The target is heat shock protein 67Bb from Trypanosoma.

Target sequence: MPLNYDQMVDLVNRNQSGESHIPIIDVRGEDEVSDTGMIPTAVNVPLNELADAVHLKDSAFAEKYGSEKPEKSKPVVLYCLKGMRAEKAREVLEQEGYTAINTYPGSWEEWSAHH

Starting minibinder: MSEELRRLEAERDILRRINRALDHTMHDIRVASLALRAESGSEARQAEIDAVYNPIADAYFAAHDVLEARIEELFGMIRELRRRLRQ

Predicted structure:
């Protein structure tokens, strides 16, 4: 299910307050994220690493990416720069058995324009 | 050493610009494809639209993967070289 900007702001606020623990994954390249930053509470898992990343043991994922690995049956939100890579990332995670995948199609471009 | 750093940074900057142009172009193509699909009342017409769009998207992801791999490699090399130059 695609999220719009207002829904994304609400999710970020709930994650920051502890009312929600829905992982937000930025699938842009590490160089991009180093250059611009990320949406608050997001973690960076580049698209080309995503399939391998979810095969890591939970502790290894947490050590490498700084957050708990998303559970396959629980919600996760994906975004990138303009939404294209996030849709591909959704397909990758679906193939790995994830069942509750959402995207933020506006992604970093939309988010950064408001912040 | 300084010249090597400038060369690596120039390559990374060029590849970043190409990646941004690809992202922008692909976004516009996707928006157009979705608009055409939304106007369509039939699965047959949507399949025709997808038959044009899907190969373009495939080519985009293939090109993007290659560019991202090189950009990430350059990112690491630049970071290491800068670290050595501080000594």
């Amino acid at each position: 299910m695609p999220l719009n900007y207002d829904q994304m702001v609400d999710l970020v606020n709930r994650n920051q307050s502890g009312e929600s623990h829905i992982p937000i994954i930025d699938v842009r390249g590490e160089d991009e994220v180093s250059d611009t930053g990320m949406i608050p509470t997001a973690v960076n898992v580049p698209l080309n690493e995503l399939a391998d990343a979810v095969h890591l043991k939970d502790s290894a994922f947490a050590e490498k990416y700084g957050s708990e690995k998303p559970e396959k049956s629980k919600p996760v939100v994906l975004y990138c720069l303009k939404g294209m890579r996030a849709e591909k990332a959704r397909e990758v995670l679906e193939q790995e058995g994830y069942t509750a995948i959402n995207t933020y199609p506006g992604s970093w471009e939309e988010w950064s324009a408001h912040h | 050493m300084s010249e090597e750093l400038r060369r690596l940074e120039a390559e990374r900057d060029i590849l970043r610009r190409i990646n941004r142009a690809l992202d922008h172009t692909m976004h516009d193509i996707r928006v157009a494809s979705l608009a055409l699909r939304a106007e369509s009342g039939s699965e047959a017409r949507q399949a025709e639209i997808d038959a044009v769009y899907n190969p373009i998207a495939d080519a985009y992801f293939a090109a993007h993967d290659v560019l991202e791999a090189r950009i990430e490699e350059l990112f690491g090399m630049i970071r290491e070289l800068r670290r050595r130059l501080r000594q």

All structures and binding effects here are computed estimates that still need confirming by experiment.

## Variant 1: F61→L

F61, on the binder's second helix, rests against the target's M84, R85 and K88. F61→L leaves the predicted hold looser than that of the starting design, our template until something beats it. The variant has no reliable placement on the target, but leucine plausibly covers this patch less well than an aromatic ring.

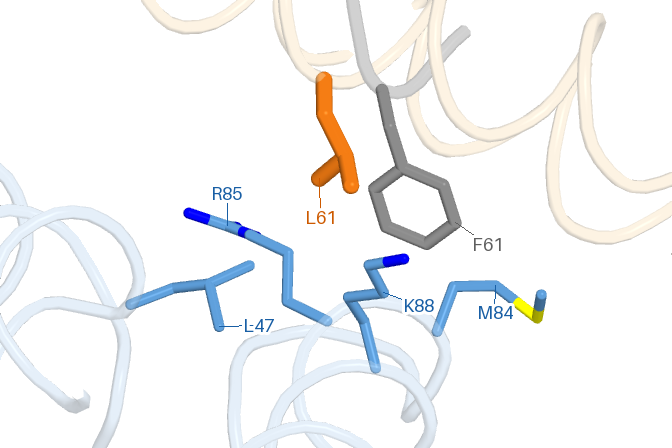
F61→L beside target M84, R85 and K88, with the old side chain gray, the new one orange and target residues blue. These views use one predicted model apiece and draw its polar contacts as dashes; a bond that most other predictions lack is treated as absent in the text.

## Variant 2: F61→L/H64→W

The same leucine now comes with a mutation at H64, which lies one turn along and touches target R85. After F61→L/H64→W, the computed affinity is lower than the template's. The binding geometry is uncertain, though a large ring nearby apparently fails to make up for the phenylalanine.

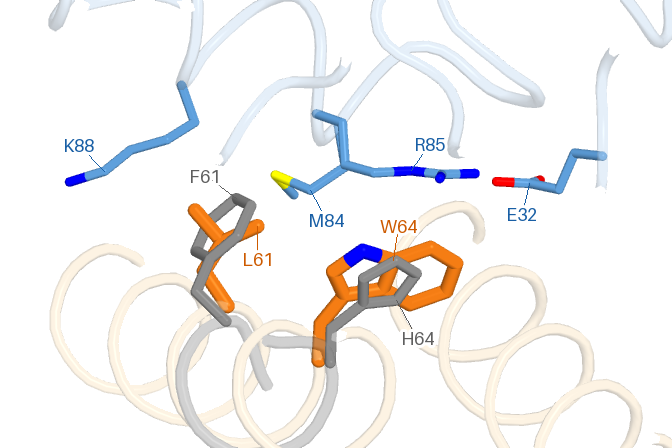
F61→L/H64→W near target E32, M84, R85 and K88.

## Variant 3: R16→Q/F75→R

R16 on helix 1 forms a salt bridge with target D31, while F75 on helix 2 lies across target E30, D31 and S34. R16→Q/F75→R likely makes a poorer binder than the template. No dependable complex emerges. Arginine might seem suited to this acidic patch, but the pair removes both a salt bridge and ring packing, and either could matter.

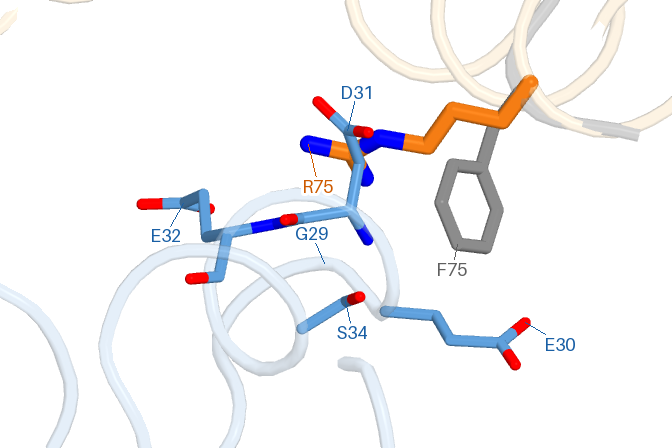
F75→R near target E30, D31 and S34, with the variant overlaid on the template's pose.

## Variant 4: F61→V

Valine replaces the ring that contacts target M84, R85 and K88. The call for F61→V is weaker predicted binding than the template's. Its contacts cannot be assigned, but valine is short and a poor helix former, so lost reach and local stability are both possible causes.

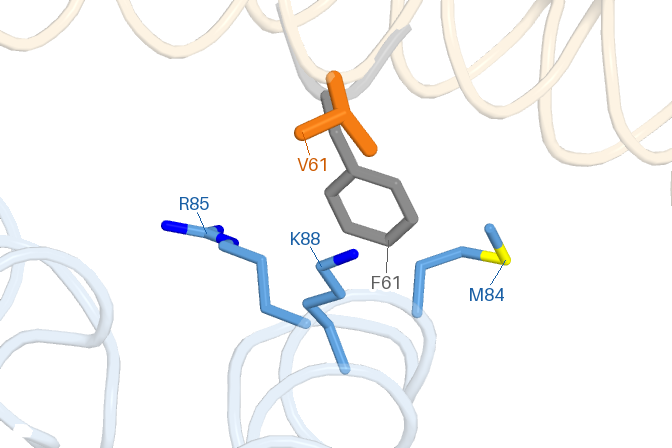
F61→V overlaid on the template's pose, beside target M84, R85 and K88.

## Variant 5: F75→Y/R79→E

F75 covers target E30, D31 and S34, and R79, a turn later, pairs with the charge of E30. F75→Y/R79→E loosens the modelled hold relative to the template. The pose is unresolved. Repulsion between the new glutamate and target E30 is a reasonable suspect, although the tyrosine hydroxyl may contribute.

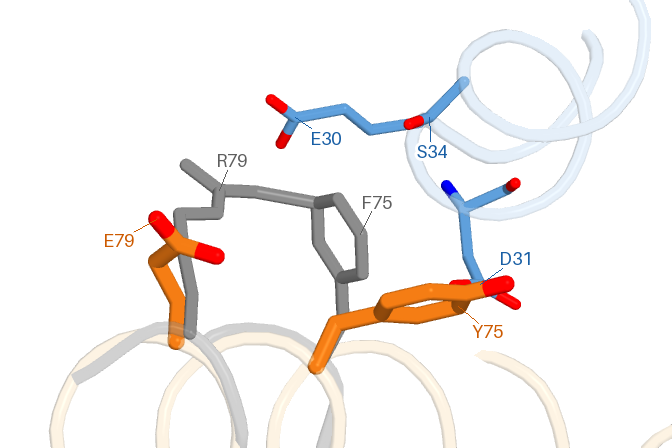
F75→Y/R79→E overlaid on the template's pose, near target E30, D31 and S34.

## Variant 6: H64→D

This mutation puts an acid where histidine leans on target R85. After H64→D, the expected affinity is lower, so the starting design remains the template. There is no trustworthy pose to inspect; perhaps, in this setting, attraction to the arginine does not repay the lost packing.

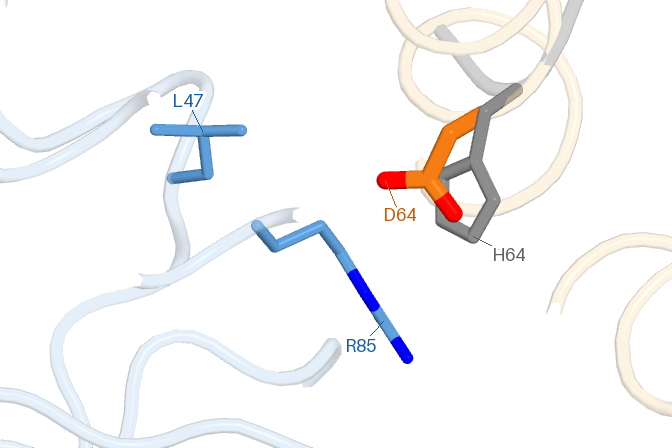
H64→D overlaid on the template's pose, beside target L47 and R85.

## Variant 7: R12→K/R30→Y

On the binder's first helix, R12 only grazes target D31, and R30 sits against target M84. R12→K/R30→Y likely gives a far better binder, and it becomes the template.

K12 now packs against target D31 and forms a salt bridge with it, while Y30 keeps the M84 contact. Binder R16 gains packing and a salt bridge with target E32, though it also approaches the like-charged R85. Binder F61 loses contact with R85, and E72 loses its packing against target E30 and its hydrogen bond to the D31 backbone. Better charge pairing along helix 1 may explain the gain, but neither mutation is tested alone.

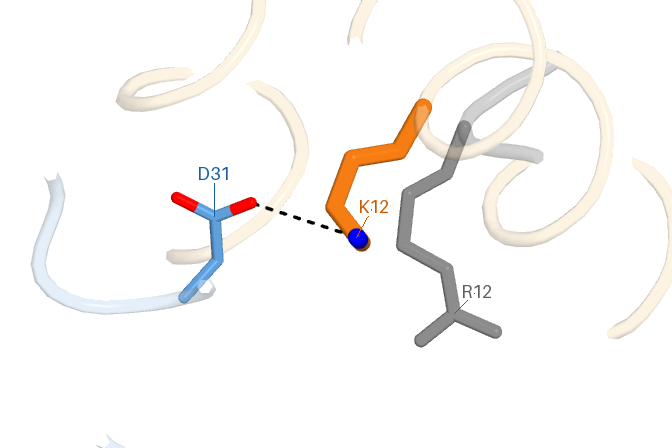
R12→K beside target D31.

## Variant 8: Y30→N/E72→Q

In the new template, Y30 touches target M84, and E72 on helix 2 sits near another acid, target E49. Y30→N/E72→Q tightens the predicted hold, and both mutations carry forward. N30 still reaches M84, so that contact needs no ring, while Q72 has no persistent partner. Relief of charge repulsion is a plausible reason, though the two effects cannot be separated.

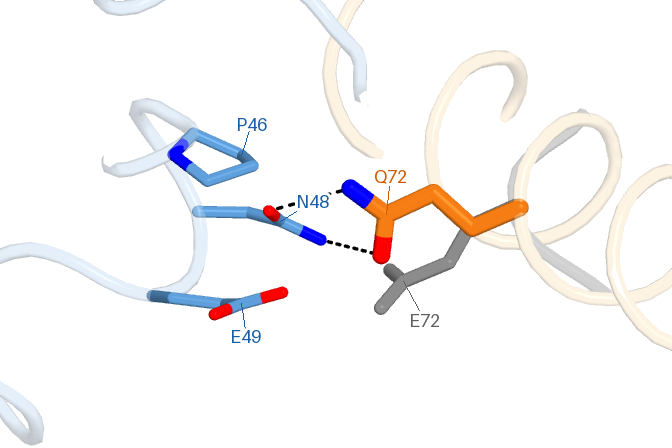
E72→Q near target P46, N48 and E49.

## Variant 9: D23→N

D23 on helix 1 forms a salt bridge with target R85. After D23→N, the computed affinity is much lower than the template's, and the binder has no convincing placement. Asparagine keeps roughly the same size and shape, which points to the negative charge as the important feature.

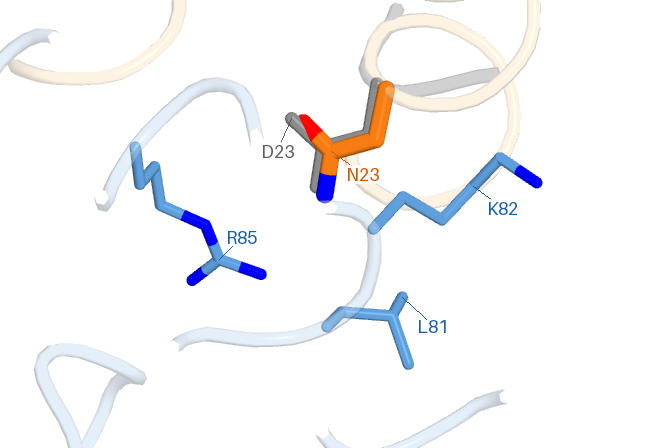
D23→N overlaid on the template's pose, near target L81, K82 and R85.

## Variant 10: H64→Y/R79→Y

Binder H64 contacts target R85, and R79 makes an ion pair with target E30. With H64→Y/R79→Y, the binder is likely poorer than the template.

Y64 keeps the packing and adds a hydrogen bond to R85, but Y79 finds no lasting contact. Binder H24 and M26 also lose their packing against target K82 and M84, respectively. These losses, including the salt bridge, probably outweigh the new bond.

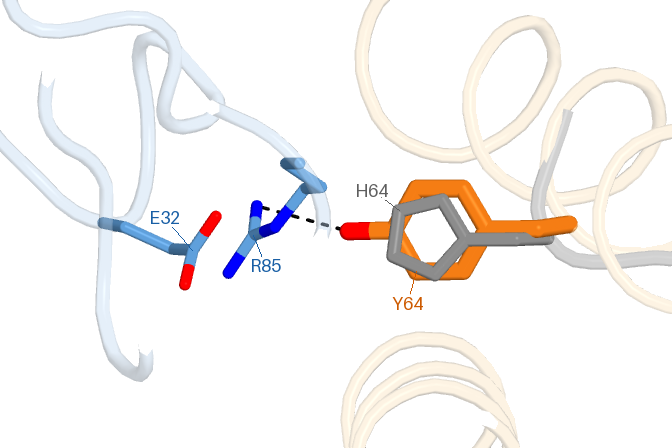
H64→Y beside target E32 and R85.

## Variant 11: F61→L/F75→L

In this template, F61 meets target M84 and K88, and F75 meets target E30, D31 and S34. F61→L/F75→L leaves the modelled hold far looser. No reliable arrangement is found. Leucine is still hydrophobic, so ring size or shape seems to matter at one or both sites.

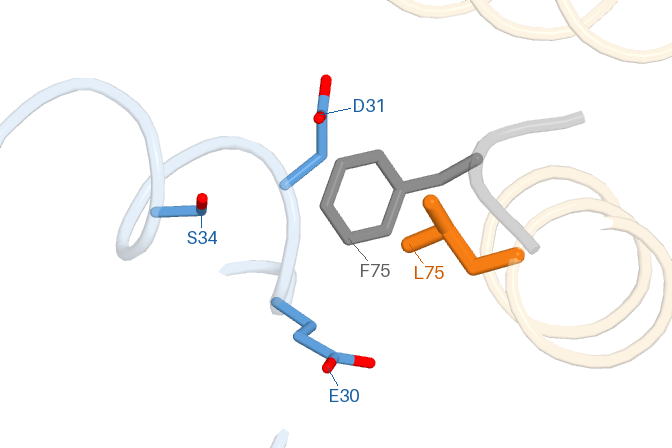
F75→L beside target E30, D31 and S34.

## Variant 12: D65→N/Q72→I

Neither D65 nor Q72, both on helix 2, touches the target consistently in the template. After D65→N/Q72→I, the predicted affinity is much lower. The pose is uncertain, and the template's contacts do not explain the drop.

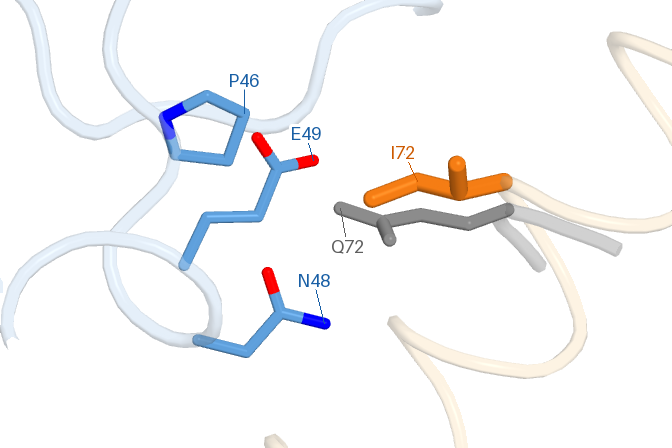
Q72→I near target P46, N48 and E49.

## Variant 13: E68→Y/F75→T

Binder E68 lies near the like charges of target D31 and E32, while F75 rests on target E30, D31 and S34. E68→Y/F75→T likely yields a far poorer binder than the template. The new contacts cannot be trusted. Any relief of repulsion may be swamped by losing the ring at 75 or by having to fit a bulky one at 68.

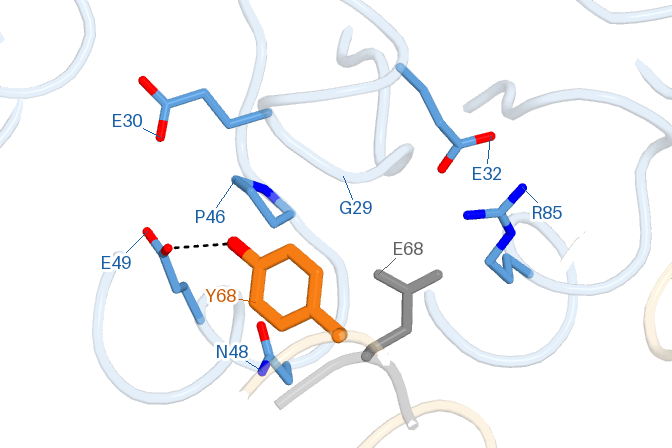
E68→Y amid target residues including E30, E32, E49 and R85.

## Variant 14: H64→D

H64 still lies against target R85, but the template now carries K12, N30 and Q72. The call for H64→D this time is improved predicted binding, and the mutation is kept.

D64 only brushes target L47 and R85, while binder Q72 gains a hydrogen bond to target E49. Since the same mutation is unfavorable in variant 6, its effect appears to depend on the surrounding sequence. A smaller side chain may let this version of the binder settle differently.

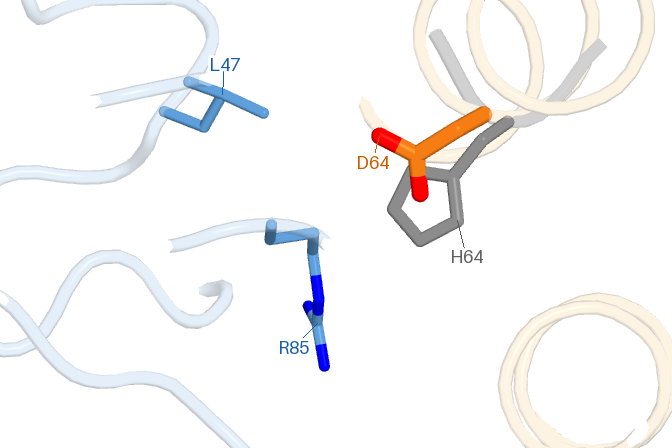
H64→D beside target L47 and R85.

## Variant 15: M26→H/F75→H

M26 on helix 1 packs against target M84, and F75 spans target E30, D31 and S34. M26→H/F75→H makes the expected hold much looser than the template's.

H26 still touches M84, and H75 keeps E30 and D31 but not S34. Salt bridges from binder R20 to target E32 and from binder E68 to target R85 disappear, and Q72 trades its hydrogen bond with target N48 for one with D31. The more polar histidines may pack less well and shift the wider interface.

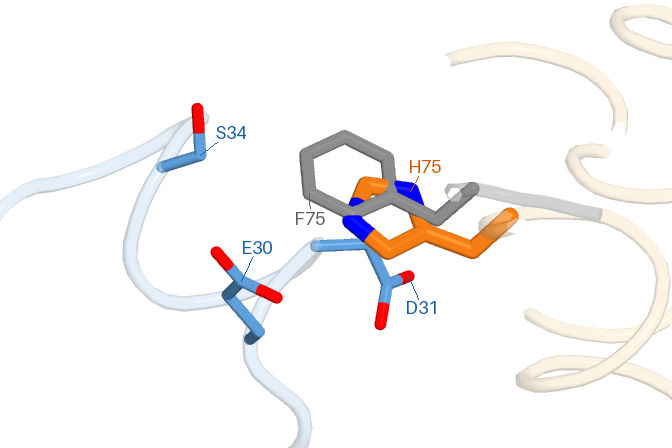
F75→H beside target E30, D31 and S34.

## Variant 16: H27→E/F75→R

H27 on helix 1 touches target K82, and F75 occupies the target's E30, D31 and S34 patch. After H27→E/F75→R, the modelled affinity is far lower than the template's. No credible pose results. Both new charges look complementary on paper, which suggests that charge cannot replace the existing packing at one or both sites.

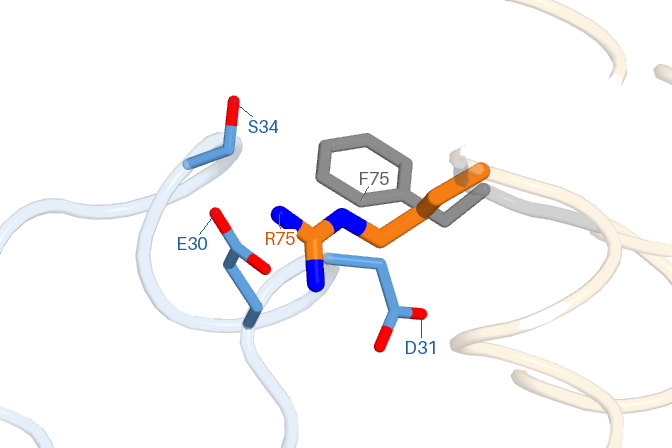
F75→R overlaid on the template's pose, near target E30, D31 and S34.

## What the target wants

The best design is variant 14, which carries R12→K/R30→N/H64→D/E72→Q and is predicted to bind far better than the start.

Final sequence: MSEELRRLEAEKDILRRINRALDHTMHDINVASLALRAESGSEARQAEIDAVYNPIADAYFAADDVLEARIQELFGMIRELRRRLRQ

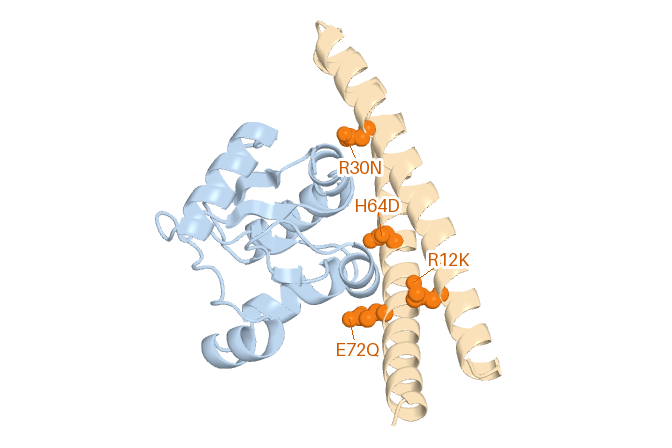
The final complex, with the target pale blue, the binder pale orange and the side chains that differ from the start as orange spheres.

The predictions favor positive binder residues facing the target's acidic stretch: K12 at D31, R16 at D31 and E32, R20 at E32, and R79 at E30. Target R85 pairs with binder D23 and E68, and the evidence for needing an acid is clearest at 23.

They also favor phenylalanine at binder position 61, against target M84 and K88, and at 75, against target E30, D31 and S34, although 75 is only ever mutated alongside another site. Binder M26 and N30 add packing around target M84, and H24 and H27 meet target K82. Neutral, polar glutamine suits binder position 72, where it hydrogen bonds to target N48 and E49, while aspartate at 64 is favored only with the other retained mutations present.

On these predictions, avoid shrinking the phenylalanines, neutralizing D23, giving up the R79 salt bridge, or assuming that an opposite charge nearby will repay lost packing.